# Side-chain changes in an antibody Fv against a HIT domain-containing protein

The target is a HIT domain-containing protein from Methanomicrobiales, and the sequence used may be a single domain of it.

Target sequence: MLLANDLAYARFDLYPVSPGHLLLIPFRHVASFFEATEAEQAALLSLVHDARRLLDERYAPDGYNIGVNIGAAAGQSVMHLHVHVIPRYVGDMEDPKGGVRGVIPGRRGY

Starting Fv: VH: EVQLVESGGGLVQPGGSLRLSCAASGFNVSDSRMSWVRQAPGKGPEWVANINNYDDLTHYVDSVKGRFTISRDNAKNSLYLQMNSLRAEDTAVYYCARGPSPEDKRGYWGQGTLVTVSS VL: DIQMTQSPSSLSASVGDRVTVTCRASEFLFGMLNWYQQKPGKAPKVLIYAANKLQSGVPSRFSGSGSGTDFTLTISSLQPEDFATYYCQQRVLVPYTFGQGTKLEIK

The site comprises a helical stretch (R52 and D56 to Y59), the adjoining loop residues A60 and P61, the strand residue D62, and the loops P16 to P19 and Y89 to E94. Numbering is sequential along each chain and follows no antibody scheme. Binder residues are marked heavy or light, and unmarked residues belong to the target. All structures and effects are computed, and none is measured by experiment. Each mutant is made from the current lead, initially the starting Fv, and compared with it.

## 1. Light V94I

The predicted effect of light V94I is a large increase in binding. The valine, in CDR-L3, only grazes R58 and A60. Isoleucine rests against R58, and the main chains of the two residues form a hydrogen bond, although heavy H59 loses its bond to the E57 backbone. The extra carbon probably improves the fit at the end of the target helix while preserving the branched shape of valine. This mutant becomes the current lead.

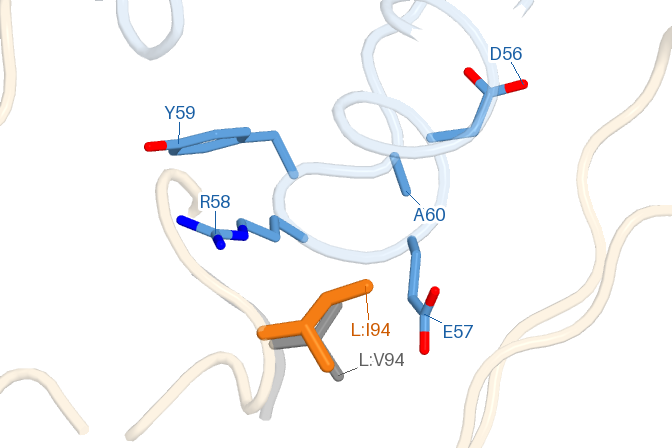
Light V94I is shown near target D56 to A60, with the old side chain in gray, the new one in orange and target residues in blue. These views use one predicted model apiece and draw its polar contacts as dashes; the description keeps to bonds found in a majority of the models.

## 2. Heavy R33V and light K53S

Together, heavy R33V and light K53S are expected to leave the Fv binding far less tightly. Heavy R33, in CDR-H1, forms a salt bridge with D62, which the short, uncharged valine scarcely reaches. Light K53, in CDR-L2, lies against G91 and pairs with E94, whereas serine makes no lasting contact. Removing positive partners from these acidic residues is a likely cause, though the cost cannot be divided between the changes. Neither is kept.

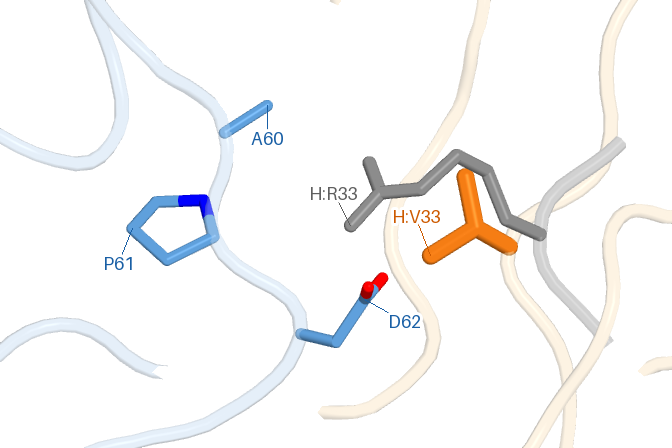
Heavy R33V is shown with target A60, P61 and D62.

## 3. Heavy R33K, light F30W and light A50V

Modelled binding with heavy R33K, light F30W and light A50V worsens sharply. In the current lead, heavy R33 pairs with D62, light F30 in CDR-L1 covers P16 to P19, and light A50 in CDR-L2 sits against G91. The mutant shortens the basic side chain and enlarges both nonpolar ones. It yields no reliable model of the complex, so contacts cannot show which change is responsible, and all are discarded.

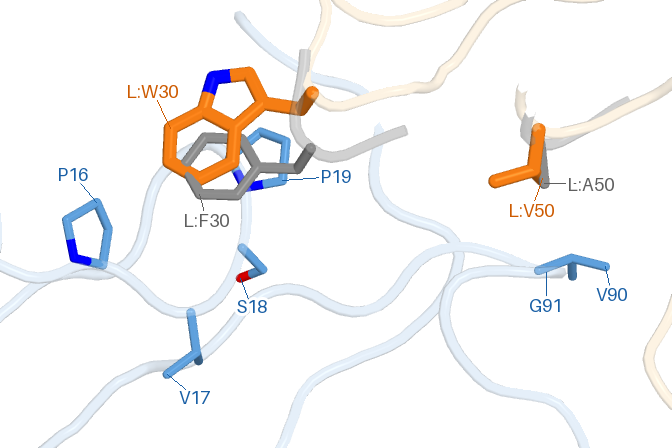
Light F30W and light A50V are shown with target P16 to P19, V90 and G91.

## 4. Heavy R33K

The mutant carrying heavy R33K alone shows greatly reduced predicted binding. Again, no dependable bound structure emerges. Lysine retains the positive charge but is shorter than arginine and lacks its flat guanidinium group, so it may pair less readily with D62 in these surroundings. This change is enough to produce a loss like that of mutant 3, leaving the effects of light F30W and light A50V unknown. The current lead stands.

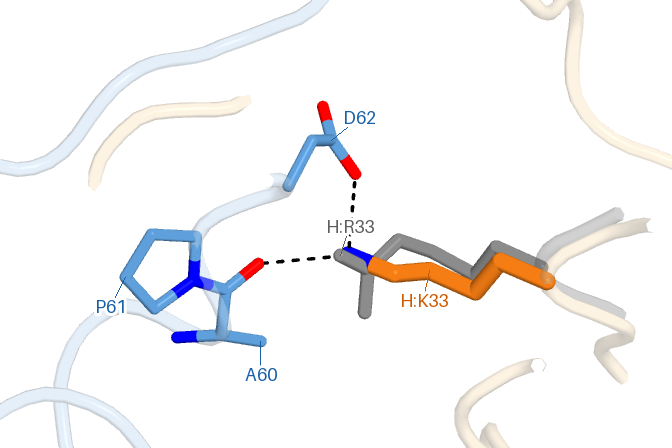
Heavy R33K is shown beside target A60, P61 and D62.

## 5. Heavy Y54V, light R91K and light I94Y

In the calculations, heavy Y54V with light R91K and light I94Y seems to hurt binding badly. Heavy Y54, in CDR-H2, has only marginal contacts in the current lead. Light R91, in CDR-L3, bonds to the backbone of Y59 and A60, forms a salt bridge with D62 and lies against Y89, while light I94 engages R58. Disturbing both CDR-L3 positions could explain the loss, but the mutant cannot be placed on the target with confidence and no change is isolated. None is retained.

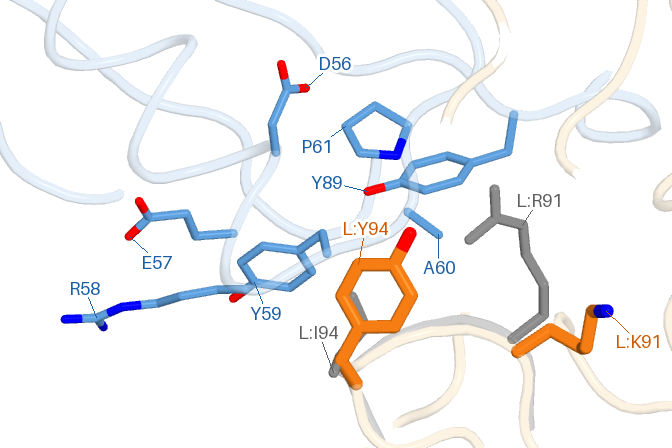
Light I94Y and light R91K are shown with target D56 to P61 and Y89.

## 6. Heavy R33K and light Y96W

The predicted effect of heavy R33K with light Y96W is an increase in binding. Heavy K33 maintains the salt bridge with D62, and also contacts A60 and bonds to the P61 backbone. In CDR-L3, light W96 trades the tyrosine's hydrogen bond to the Y59 backbone for nonpolar contact with A60.

Because heavy R33K alone is strongly unfavorable, the tryptophan makes the difference here, perhaps by filling space around A60 so that the lysine settles into place. Light Y96W is not tested with the arginine, so whether lysine adds anything remains open. Both changes enter the current lead.

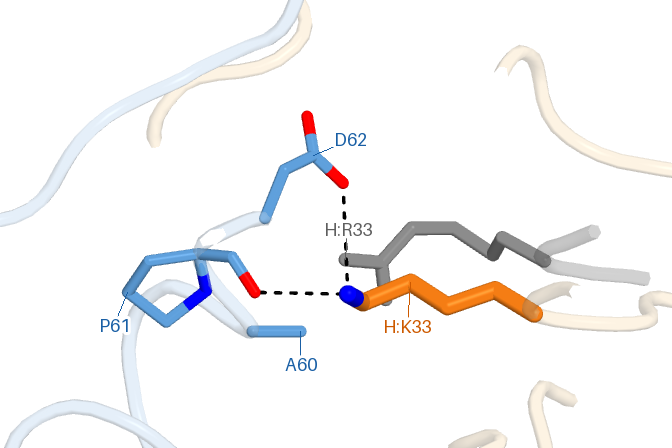
Heavy R33K is shown with target A60, P61 and D62.

## 7. Heavy P100Q

Heavy P100Q probably leaves the Fv binding about as tightly, according to the model. Both proline and glutamine at this CDR-H3 position lie against V90. The methylene groups of glutamine appear to substitute for the proline ring, and its amide finds no new partner. The change is not adopted.

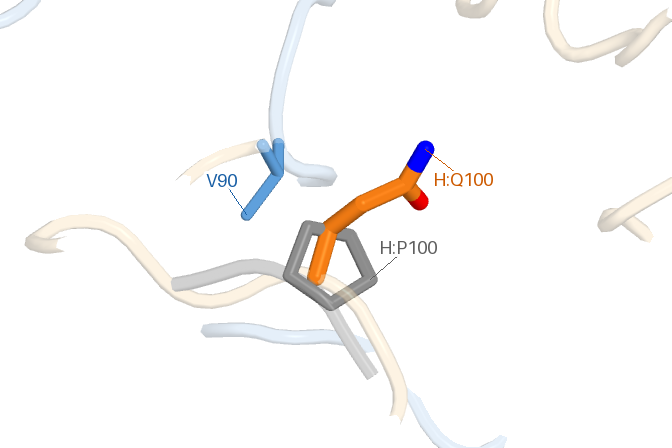
Heavy P100Q is shown next to target V90.

## 8. Light F30H, light R91K and light I94M

Computed binding with light F30H, light R91K and light I94M worsens greatly. The smaller, more polar light H30 keeps contact with P19 but lets go of P16 and S18. Light K91 merely brushes Y59, losing the arginine's backbone bonds, salt bridge and contact with Y89. Light M94 preserves the interactions with R58 and adds A60. Elsewhere, heavy K105 gains a bond to the E94 backbone and light M32 leaves D92. The contacts implicate light positions 30 and 91 more than 94, although none is isolated. The mutant is set aside.

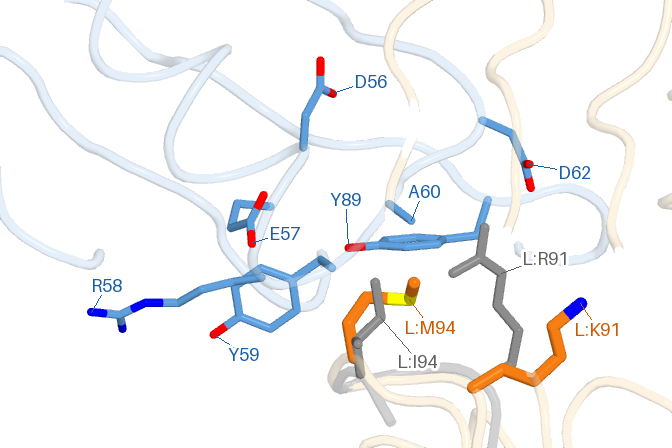
Light I94M and light R91K are shown with target D56 to A60, D62 and Y89.

## 9. Light R91E

The light R91E mutant shows reduced predicted binding. Glutamate holds none of the arginine's contacts with Y59, A60, D62 or Y89. It cannot donate hydrogen bonds to backbone carbonyls, and its charge is unsuited to D62. Heavy K33 also loses its bond to P61, and light M32 and light A50 separate from D92 and G91, respectively. New contacts, including heavy H59 with A60 and light M32 with P19, apparently do not compensate. This single change isolates the value of light R91, which stays.

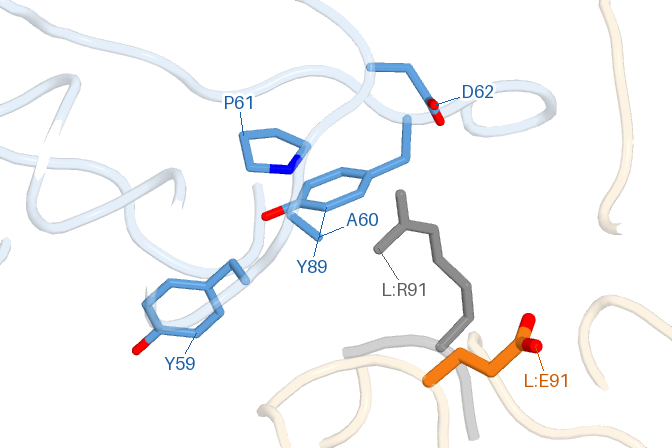
Light R91E is shown with target Y59 to D62 and Y89.

## 10. Light F30V and light R91Y

Light F30V combined with light R91Y seems to hurt modelled binding severely. Valine offers less surface than the phenylalanine that spans P16, S18 and P19, and tyrosine cannot replace the arginine's charge pairing with D62. Either could contribute, but no trustworthy complex is obtained to examine. The current lead is unchanged.

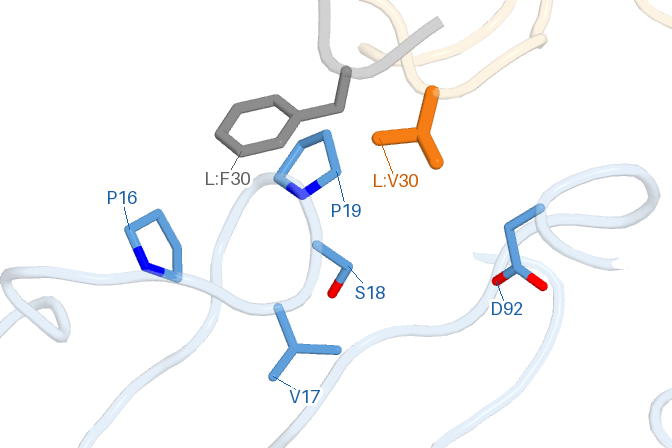
Light F30V is shown with target P16 to P19 and D92.

## 11. Heavy N52M, light G31N and light M32L

The predicted effect of heavy N52M, light G31N and light M32L is an increase in binding. In CDR-H2, heavy M52 lies against D56 and A60, which the shorter asparagine only skims. In CDR-L1, light N31 bonds to the G91 backbone, where glycine has no persistent contact. Light L32 retains Y89 and exchanges the methionine's contact with D92 for one with P19, a more natural partner for a hydrophobic side chain. Each change is a plausible contributor, but none is tested separately. All three pass into the current lead.

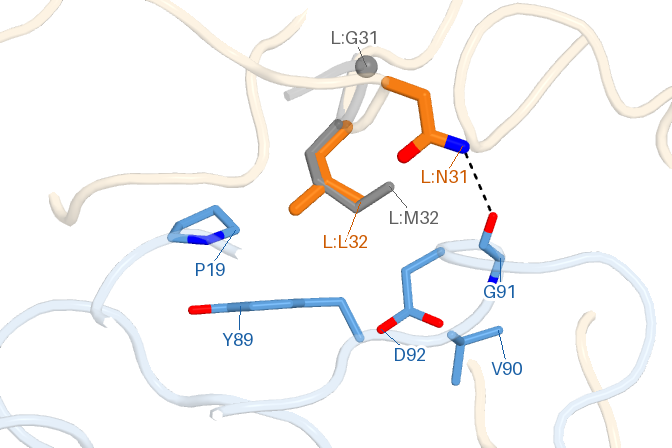
Light M32L and light G31N are shown with target P19 and Y89 to D92.

## 12. Heavy Y54R

Heavy Y54R is expected to leave the Fv binding roughly as tightly. The tyrosine now rests against R52. Arginine forms a salt bridge with D56 and bonds to the P61 backbone, but brings its positive charge close to R52. Heavy H59 and light I94 gain contact with A60, while heavy K33 loses its hold on A60 and P61, and light K53 leaves G91. Gains and losses appear to cancel, and the tyrosine is retained.

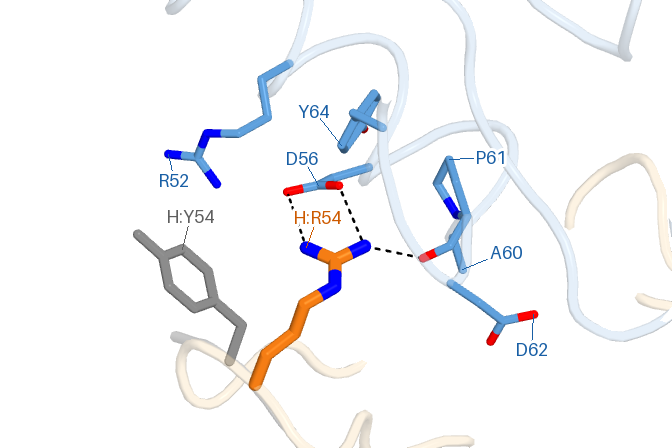
Heavy Y54R is shown among target R52, D56, A60 to D62 and Y64.

## 13. Light Y49R and light R91K

Predicted binding with light Y49R and light R91K worsens. Light Y49, a framework residue, only grazes V90 and G91, and its replacement has no stable contact. Light K91 reproduces none of the arginine's interactions, suggesting that positive charge alone is insufficient there. Heavy K33 shifts its backbone bond from P61 to A60 and loses its packing, and light K53 leaves G91. Light R91K is the likelier cause, though it is not isolated. Neither change is kept.

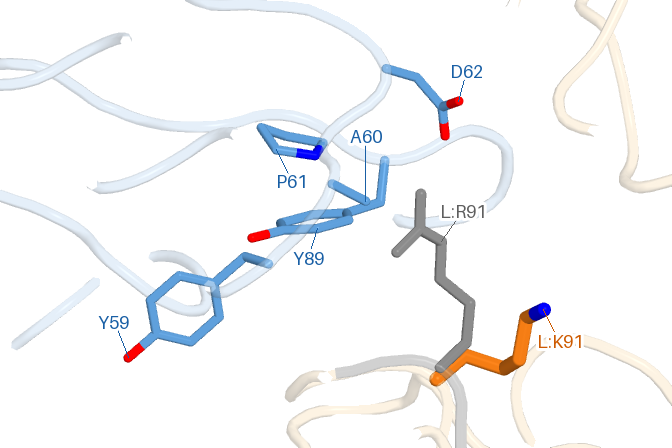
Light R91K is shown with target Y59 to D62 and Y89.

## 14. Heavy S101F and light Y49A

The mutant with heavy S101F and light Y49A shows essentially unchanged computed binding. In CDR-H3, heavy F101 lies against V90, which serine scarcely reaches, but heavy K105 loses its own contact with that residue. Light A49 gives up the tyrosine's faint contacts, and light K53 leaves G91. The added ring may simply replace packing lost nearby. The current lead remains.

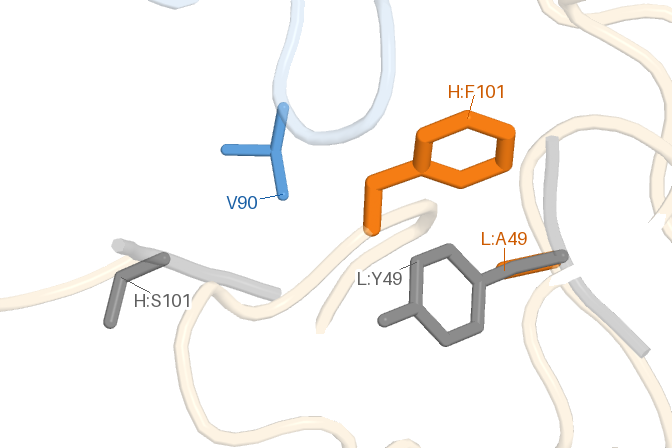
Heavy S101F and light Y49A are shown with target V90, with the old binder laid onto the new pose.

## 15. Heavy Y54D and heavy P102L

Heavy Y54D with heavy P102L seems neutral for binding in the model. Aspartate could in principle pair with R52, but makes only slight contact where the tyrosine lies against it. Heavy L102, in CDR-H3, likewise loosens the proline's contact with V90. Neither original contact appears essential, and the changes are not adopted.

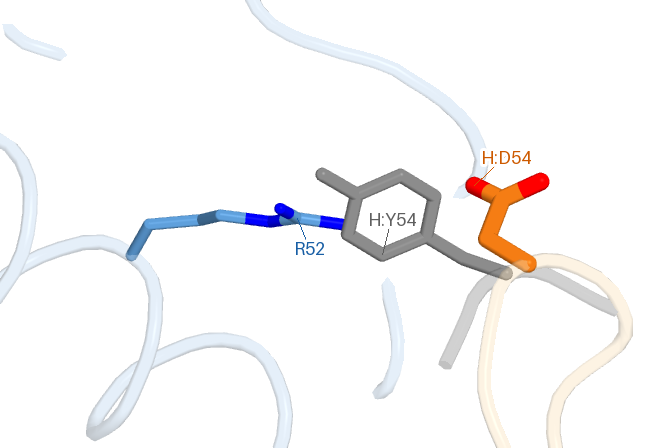
Heavy Y54D is shown near target R52.

## 16. Heavy D31S, heavy L57I and light R91L

The predicted effect of heavy D31S, heavy L57I and light R91L is a decrease in binding. Heavy position 31, in CDR-H1, has no lasting contact in either form, and heavy I57, in CDR-H2, meets D56 as leucine does. The nonpolar light L91 loses every interaction of the arginine, making it the probable cause. Heavy K33 again moves its backbone bond from P61 to A60, heavy H59 takes over its packing against A60, and light A50 leaves G91. The mutant is discarded.

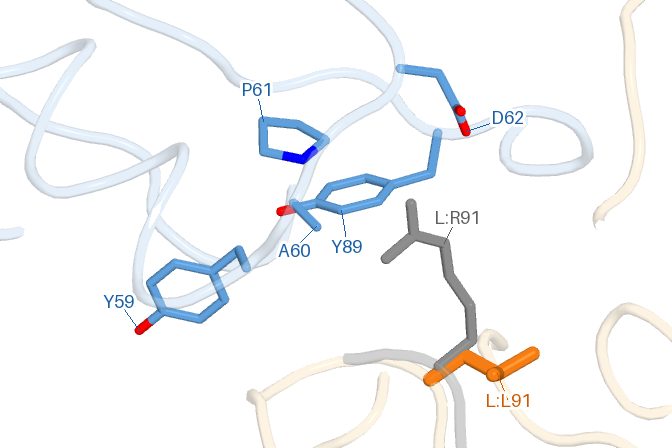
Light R91L is shown with target Y59 to D62 and Y89.

## Final design and requirements of the site

Mutant 11 is the best design overall, with a confidently modelled interface and much stronger predicted binding than the starting Fv. It carries heavy R33K and N52M, and light G31N, M32L, V94I and Y96W.

Final Fv: VH: EVQLVESGGGLVQPGGSLRLSCAASGFNVSDSKMSWVRQAPGKGPEWVANIMNYDDLTHYVDSVKGRFTISRDNAKNSLYLQMNSLRAEDTAVYYCARGPSPEDKRGYWGQGTLVTVSS VL: DIQMTQSPSSLSASVGDRVTVTCRASEFLFNLLNWYQQKPGKAPKVLIYAANKLQSGVPSRFSGSGSGTDFTLTISSLQPEDFATYYCQQRVLIPWTFGQGTKLEIK

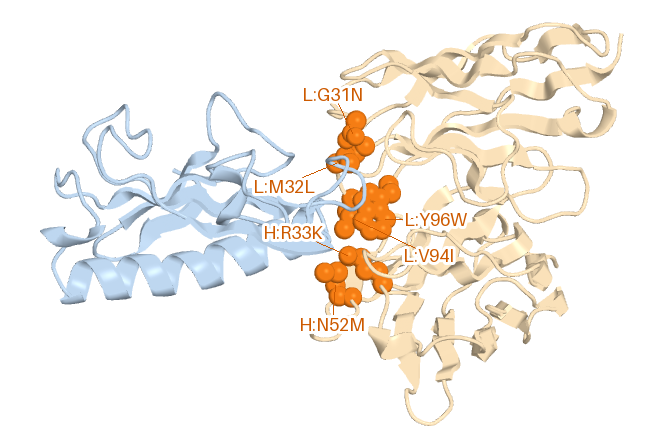
The final complex is shown with the target in pale blue, the binder in pale orange and side chains that differ from the start as orange spheres.

The predictions favor basic side chains around D62. Light position 91 calls for arginine, which also engages the Y59 and A60 backbone and Y89; every mutant that replaces it fares worse. Heavy position 33 accepts arginine or lysine, but lysine is favorable only alongside light W96.

Around this charged center, the models favor close nonpolar packing: isoleucine at light 94 against R58, tryptophan at light 96 and methionine at heavy 52 against A60, and leucine at light 32 against P19 and Y89. Light F30 covers P16 to P19, while light N31 bonds to the G91 backbone and light K53 pairs with E94. Of these, only the isoleucine is supported by a change made alone.

Heavy positions 54 and 100 to 102 and light position 49 appear tolerant, but the changes tried there bring no predicted gain. The models argue against replacing light R91, even with lysine, against stripping the positive charges that face D62 and E94, and, less certainly, against shrinking light F30.